# Designing a minibinder for an actinomycete kinase

The target is a kinase from Actinomycetes, possibly one domain of a larger protein. The binding site spans helices and loops, mixing aromatic and charged side chains.

Target sequence: MAESGSTVVLMCGLPGAGKTTHALGLERQGYVRLSIDEEVWRRLGGQDAGLVLEPAAYDALKETVRAEQRLQLVELIRAGRDVVVDYSFWSRAAREDYKTLITHHGARWRLLHLKADRPTLEHRLHHRSRTRGPNSVTVPEPLLTRYLAGFEEPAGEGEEVLHQPPFGSAGSDLDHLD

The starting minibinder has 64 residues: MSVYDFLTEEQLEKLRSMGFTEMFLRSAEYDEEKGGYDLTVELYKDDNINPDDAVYAYVFVPAR

Structures and outcomes here are computed, not measured, with each mutation's effect inferred from a modelled interface. Each design is compared with the template, the best design so far, which stays unless a replacement is stated. Mutations always refer to the binder.

## F20I+D53Y

What follows from changing two loop residues?

Prediction: computed binding goes down. Ile20 loses the phenylalanine's contact with target Pro55. Tyr53 rests against target Arg66 but, being neutral, cannot keep the aspartate's salt bridge.

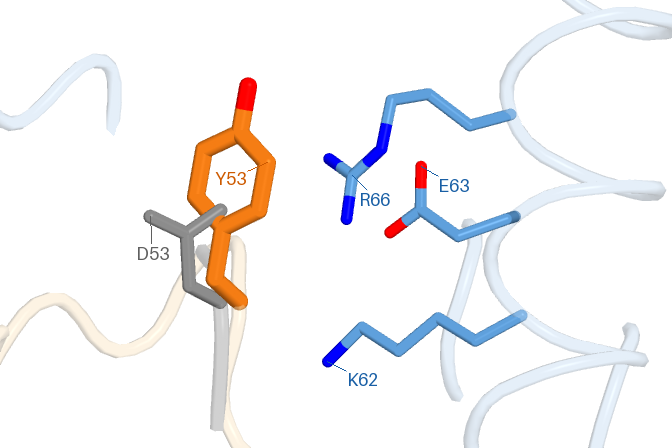
D53Y near target Lys62, Glu63 and Arg66, with the old side chain gray, the new one orange and target residues blue. Throughout, dashed lines are the polar contacts of just the one model drawn; the text counts only contacts that most of the models share.

## E22A+R26S+Y30F+N50Q

How do three first-strand mutations and one loop mutation fare?

Prediction: a large loss, with no reliable binding pose. Ala22 cannot form the glutamate's salt bridge to target Arg146, and position 50 originally lies against target Trp90. Either change could matter, but the cause is unresolved.

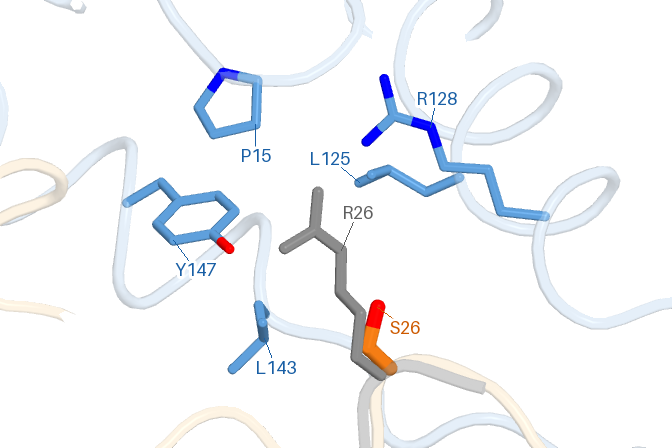
R26S, overlaid on the template's pose, near target Arg128, Leu143 and Tyr147.

## S27N+N50D

What about two small polar substitutions?

Prediction: essentially no change. Asn27 only grazes the target, as serine did. Asp50 resembles asparagine in shape and keeps its contact with target Trp90.

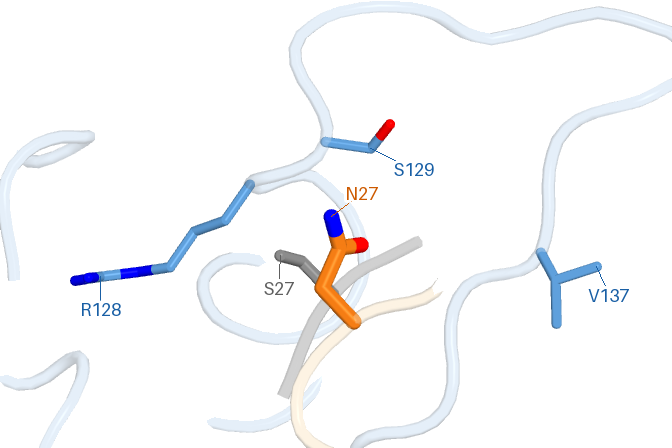
S27N near target Arg128, Ser129 and Val137.

## P51S+D52H

What happens when neighboring loop positions take serine and histidine?

Prediction: computed binding drops sharply, and the model cannot place the binder reliably. The template's Pro51 nestles among target Pro15, Trp90 and Tyr147, while its Asp52 hydrogen-bonds to the backbone of target Ser88, Phe89 and Trp90. Flexible serine and bulky histidine probably fit these roles poorly.

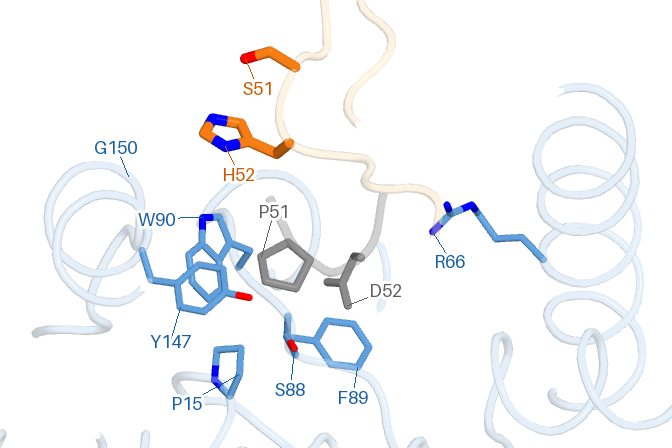
P51S+D52H, overlaid on the template's pose, near target Pro15, Ser88, Trp90 and Tyr147.

## L25H+Y44W

What do new rings on two strands do?

Prediction: a large loss. His25 lacks the backbone hydrogen bond that leucine made to target Glu141, and Trp44 merely brushes target Leu143. Binder Met1, Leu15 and Phe24 also lose contacts, suggesting a wider shift.

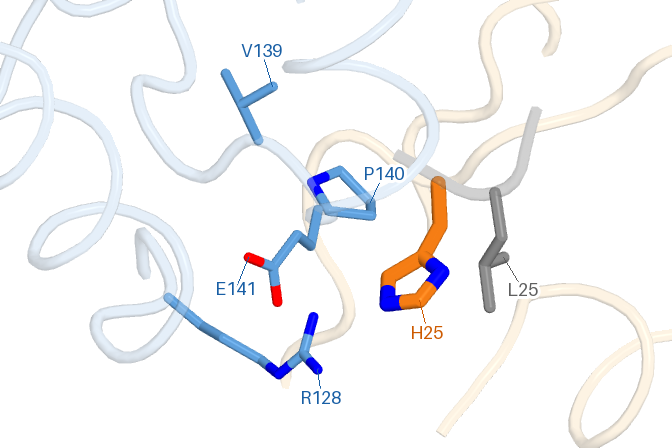
L25H near target Arg128, Pro140 and Glu141.

## M18Q+Y56P

How does the binder take a helix glutamine and a strand proline?

Prediction: a gain, making this the template. Position 18 moves from target Pro55 to Ala56. Pro56 gives up target Asp37 but keeps target Tyr58. Binder Asp52 adds contact with target Tyr87 and a hydrogen bond to Ser88, perhaps because proline stiffens the nearby backbone.

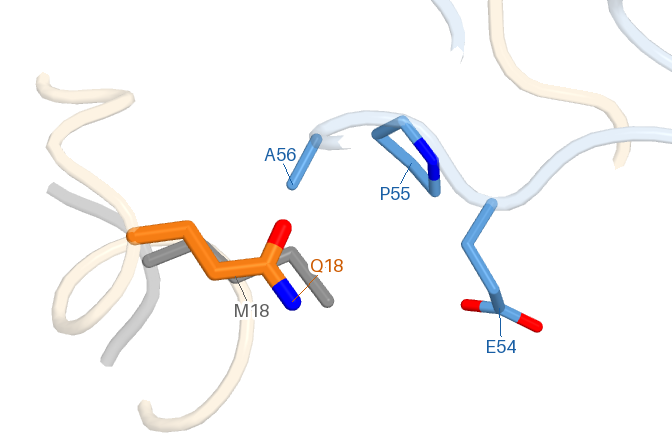
M18Q near target Glu54, Pro55 and Ala56.

## I49V+D52N

What do two conservative loop mutations do?

Prediction: they weaken binding greatly. Val49 still meets target Arg146 and Tyr147, but Asn52 loses hydrogen bonds to target Phe89's backbone and Ser88's side chain. This suggests that the site prefers a carboxylate, whose oxygens both accept hydrogen bonds.

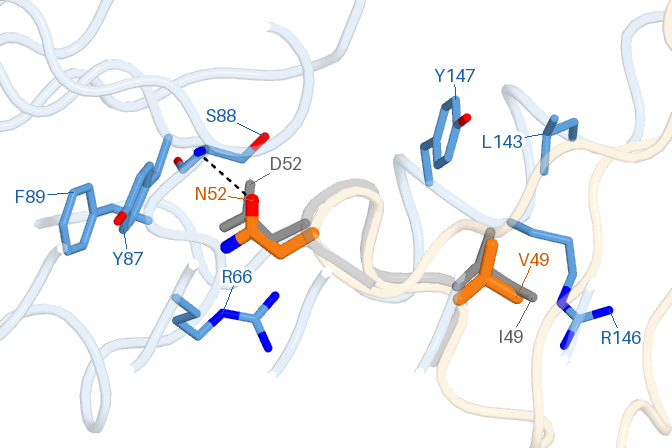
I49V+D52N near target Ser88, Phe89, Arg146 and Tyr147.

## F20Y+L43V

What comes of adding a hydroxyl and shortening a side chain?

Prediction: a loss. Tyr20 gains hydrogen bonds to target Asp59 and Pro55's backbone. However, Val43 hardly reaches that proline, which leucine covered, and binder Gln18 leaves target Ala56. The lost packing may outweigh the new bonds.

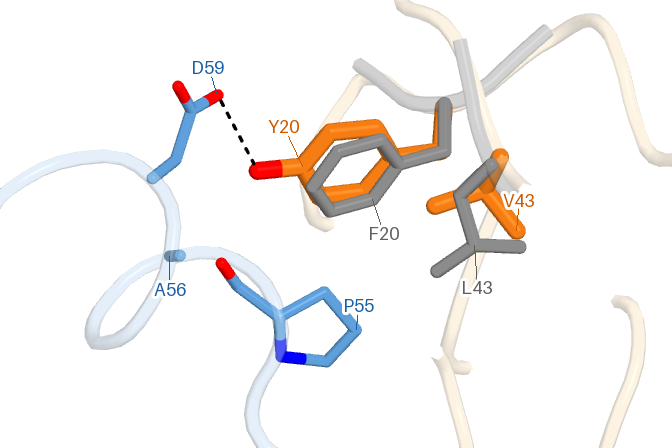
F20Y+L43V near target Pro55, Ala56 and Asp59.

## L43F+Y44R

How does the second strand handle phenylalanine and arginine?

Prediction: computed binding falls steeply. Phe43 loses target Pro55, and Arg44 lacks the hydrogen bond that the template's tyrosine makes to target Tyr147. Binder Lys14's salt bridge to target Glu54 also disappears.

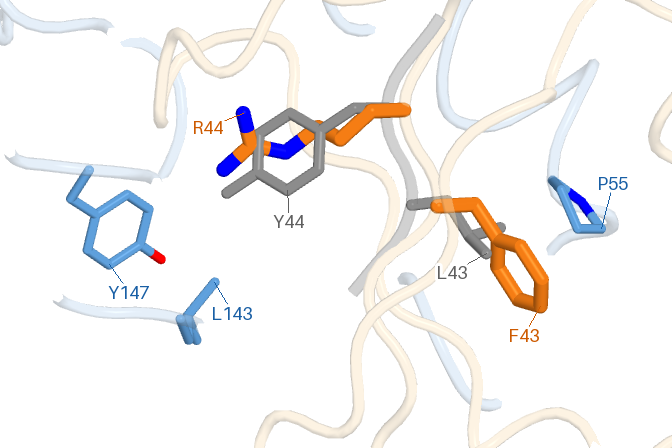
L43F+Y44R near target Pro55, Leu143 and Tyr147.

## A28Q+N50F+P51V+A54E

What follows from one strand mutation and three loop mutations?

Prediction: a large loss, with the pose left uncertain. Replacing Asn50 and Pro51 may disturb the loop's fit against target Trp90, though no single mutation can be blamed.

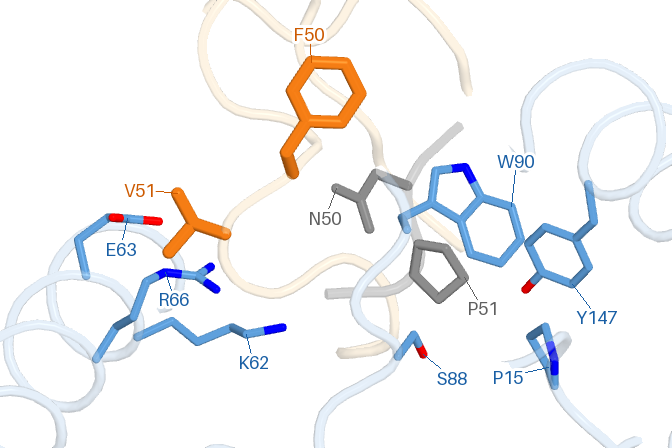
N50F+P51V, overlaid on the template's pose, near target Pro15, Trp90 and Tyr147.

## F20L+P51K

What about leucine and lysine in two separate loops?

Prediction: binding weakens severely, and no dependable pose emerges. Leu20 removes the ring beside target Pro55. Lys51 puts a charge where proline met target Trp90 and Tyr147, plausibly a poor match.

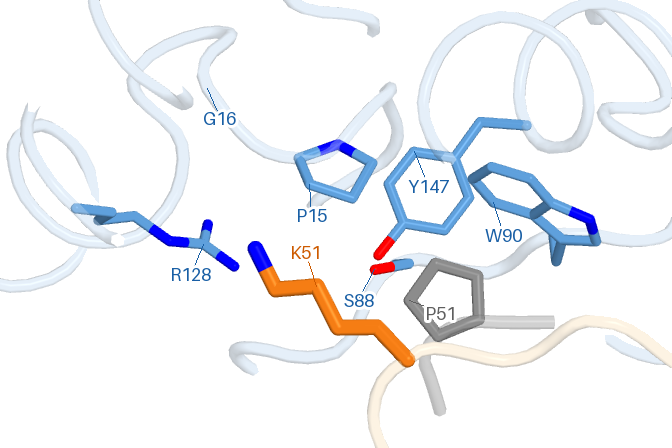
P51K, overlaid on the template's pose, near target Pro15, Trp90 and Tyr147.

## S27L+V55I

What do larger aliphatic side chains on two strands bring?

Prediction: computed binding holds steady. Leu27 reaches target Arg132, while Ile55 adds target Lys62 to valine's contacts with target Pro55, Tyr58 and Asp59. Extra contact need not bring a predicted gain.

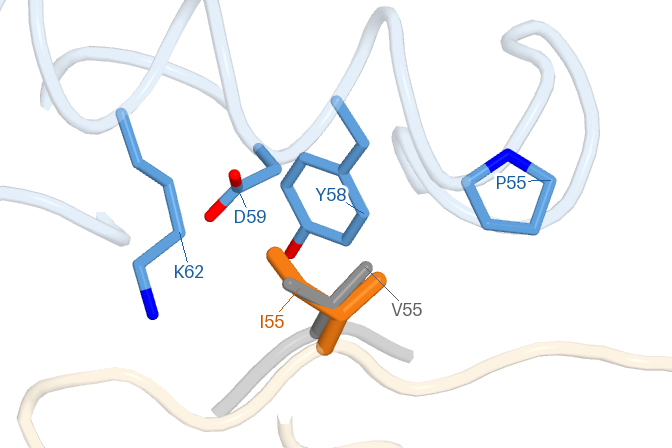
V55I near target Pro55, Tyr58, Asp59 and Lys62.

## F20Y+Y44H

How do two aromatic exchanges combine?

Prediction: computed binding goes down. Tyr20 again hydrogen-bonds to target Pro55 and Asp59, but both it and binder Gln18 lose target Ala56. His44 only skims target Tyr147, without tyrosine's hydrogen bond.

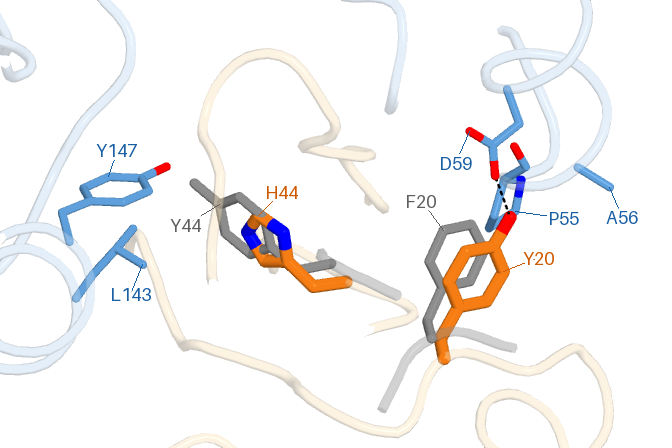
F20Y+Y44H near target Pro55, Ala56, Asp59 and Tyr147.

## R26L+Y58H

What happens with leucine on the first strand and histidine on the third?

Prediction: this pair strengthens binding and becomes the template. Leu26 removes a positive charge near target Arg128, probably easing repulsion. His58 keeps tyrosine's hydrogen bond to target Asp48 and adds a backbone hydrogen bond with target Gly50. Either may contribute.

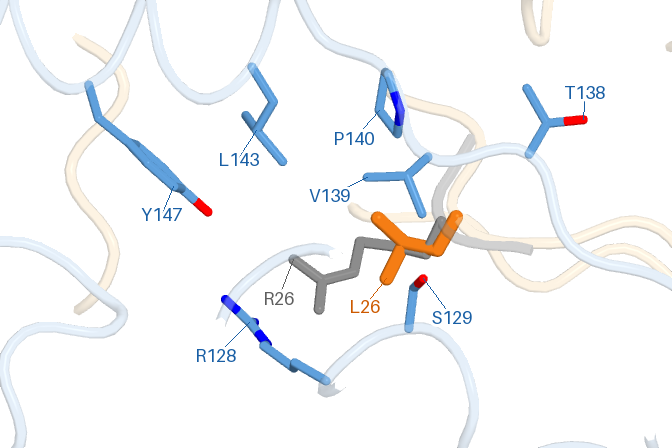
R26L near target Arg128, Val139, Pro140 and Leu143.

## S27G+D52F

How do a strand glycine and a loop phenylalanine fare?

Prediction: a large loss. Gly27 gives up only faint contacts. Phe52 touches target Pro15, Lys19, Ser88 and Trp90, but cannot supply aspartate's hydrogen bonds to target Ser88 and Phe89. Bulk seems a poor substitute here.

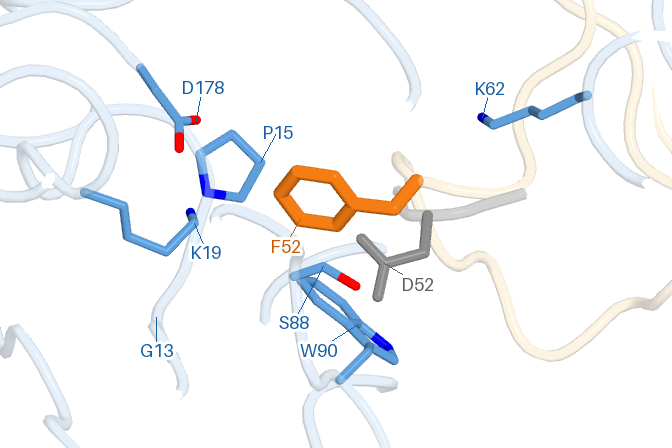
D52F near target Pro15, Lys19, Ser88 and Trp90.

## I49S+A54V

What if one loop side chain shrinks and another grows?

Prediction: computed binding plunges. Ser49 loses isoleucine's contact with target Arg146 and its backbone hydrogen bond to Trp90, while binder Pro51 leaves target Tyr147. Val54 keeps its backbone hydrogen bond to target Lys62, so the smaller, polar serine is the likelier cause.

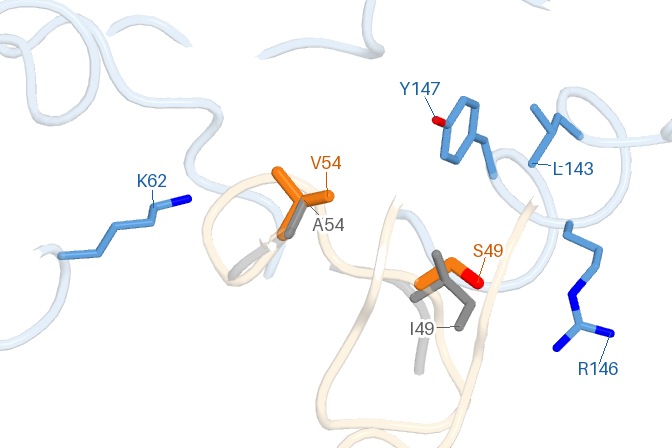
I49S+A54V near target Lys62, Arg146 and Tyr147.

## N50F+H58Q

What does a loop phenylalanine do alongside a strand glutamine?

Prediction: a large loss. Phe50 keeps target Trp90 and adds Ser91. Gln58 stays against target Gly50 and Leu51 but loses histidine's hydrogen bonds to target Asp48 and Gly50, which may explain the drop.

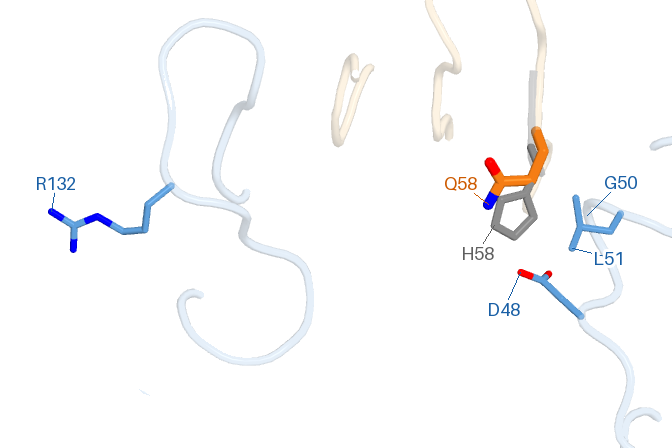
H58Q near target Asp48, Gly50 and Leu51.

## S2T+T40I+Y44H+A57S

What comes of four scattered mutations?

Prediction: computed binding goes up, and this becomes the template. His44 trades tyrosine's hydrogen bond for packing against target Tyr147. Thr2 and Ile40 make no lasting target contact, and Ser57, like alanine, makes very little. The contacts do not clearly explain the gain.

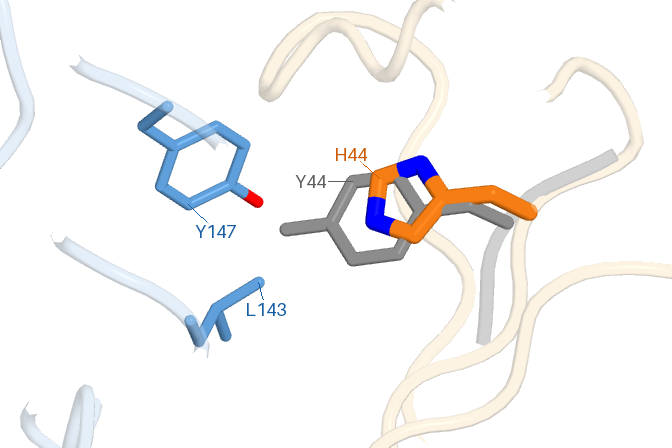
Y44H near target Leu143 and Tyr147.

## The resulting binder

That last design is the best overall, carrying S2T+M18Q+R26L+T40I+Y44H+Y56P+A57S+Y58H. Its interface is modelled with confidence, and it shows a large predicted gain over the start.

Final sequence: MTVYDFLTEEQLEKLRSQGFTEMFLLSAEYDEEKGGYDLIVELHKDDNINPDDAVPSHVFVPAR

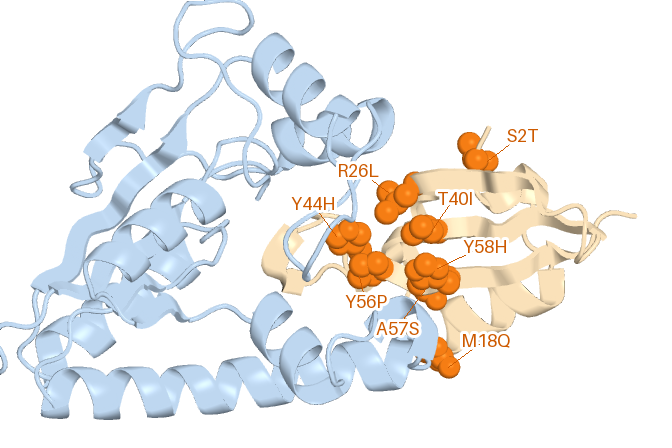
The final complex, with the target pale blue, the binder pale orange and side chains that differ from the start as orange spheres.

## What does this target want?

Because mutations came in groups, individual preferences are inferences. Above all, the predictions favor preserving the binder's Ile49–Asp52 loop. It has hydrophobic Ile49 against target Arg146 and Tyr147, small Asn or Asp at 50, Pro51 beside target Trp90, and Asp52 hydrogen-bonding to target Ser88 and Phe89. Every design replacing residue 49, 51 or 52 shows a large predicted loss.

Around target Pro55, the predictions favor binder Phe20, Leu43 and Val or Ile at 55. They also favor Gln18 paired with Pro56, and neutral Leu26 paired with His58, which hydrogen-bonds to target Asp48 and Gly50. The best design keeps salt bridges from binder Lys14, Glu22, Lys45 and Asp53 to target Glu54, Arg146, Asp59 and Arg66, respectively.

The predictions argue against positive charge near target Arg128, bulky residues at binder positions 50 to 52, and giving up established packing or hydrogen bonds merely to add contacts.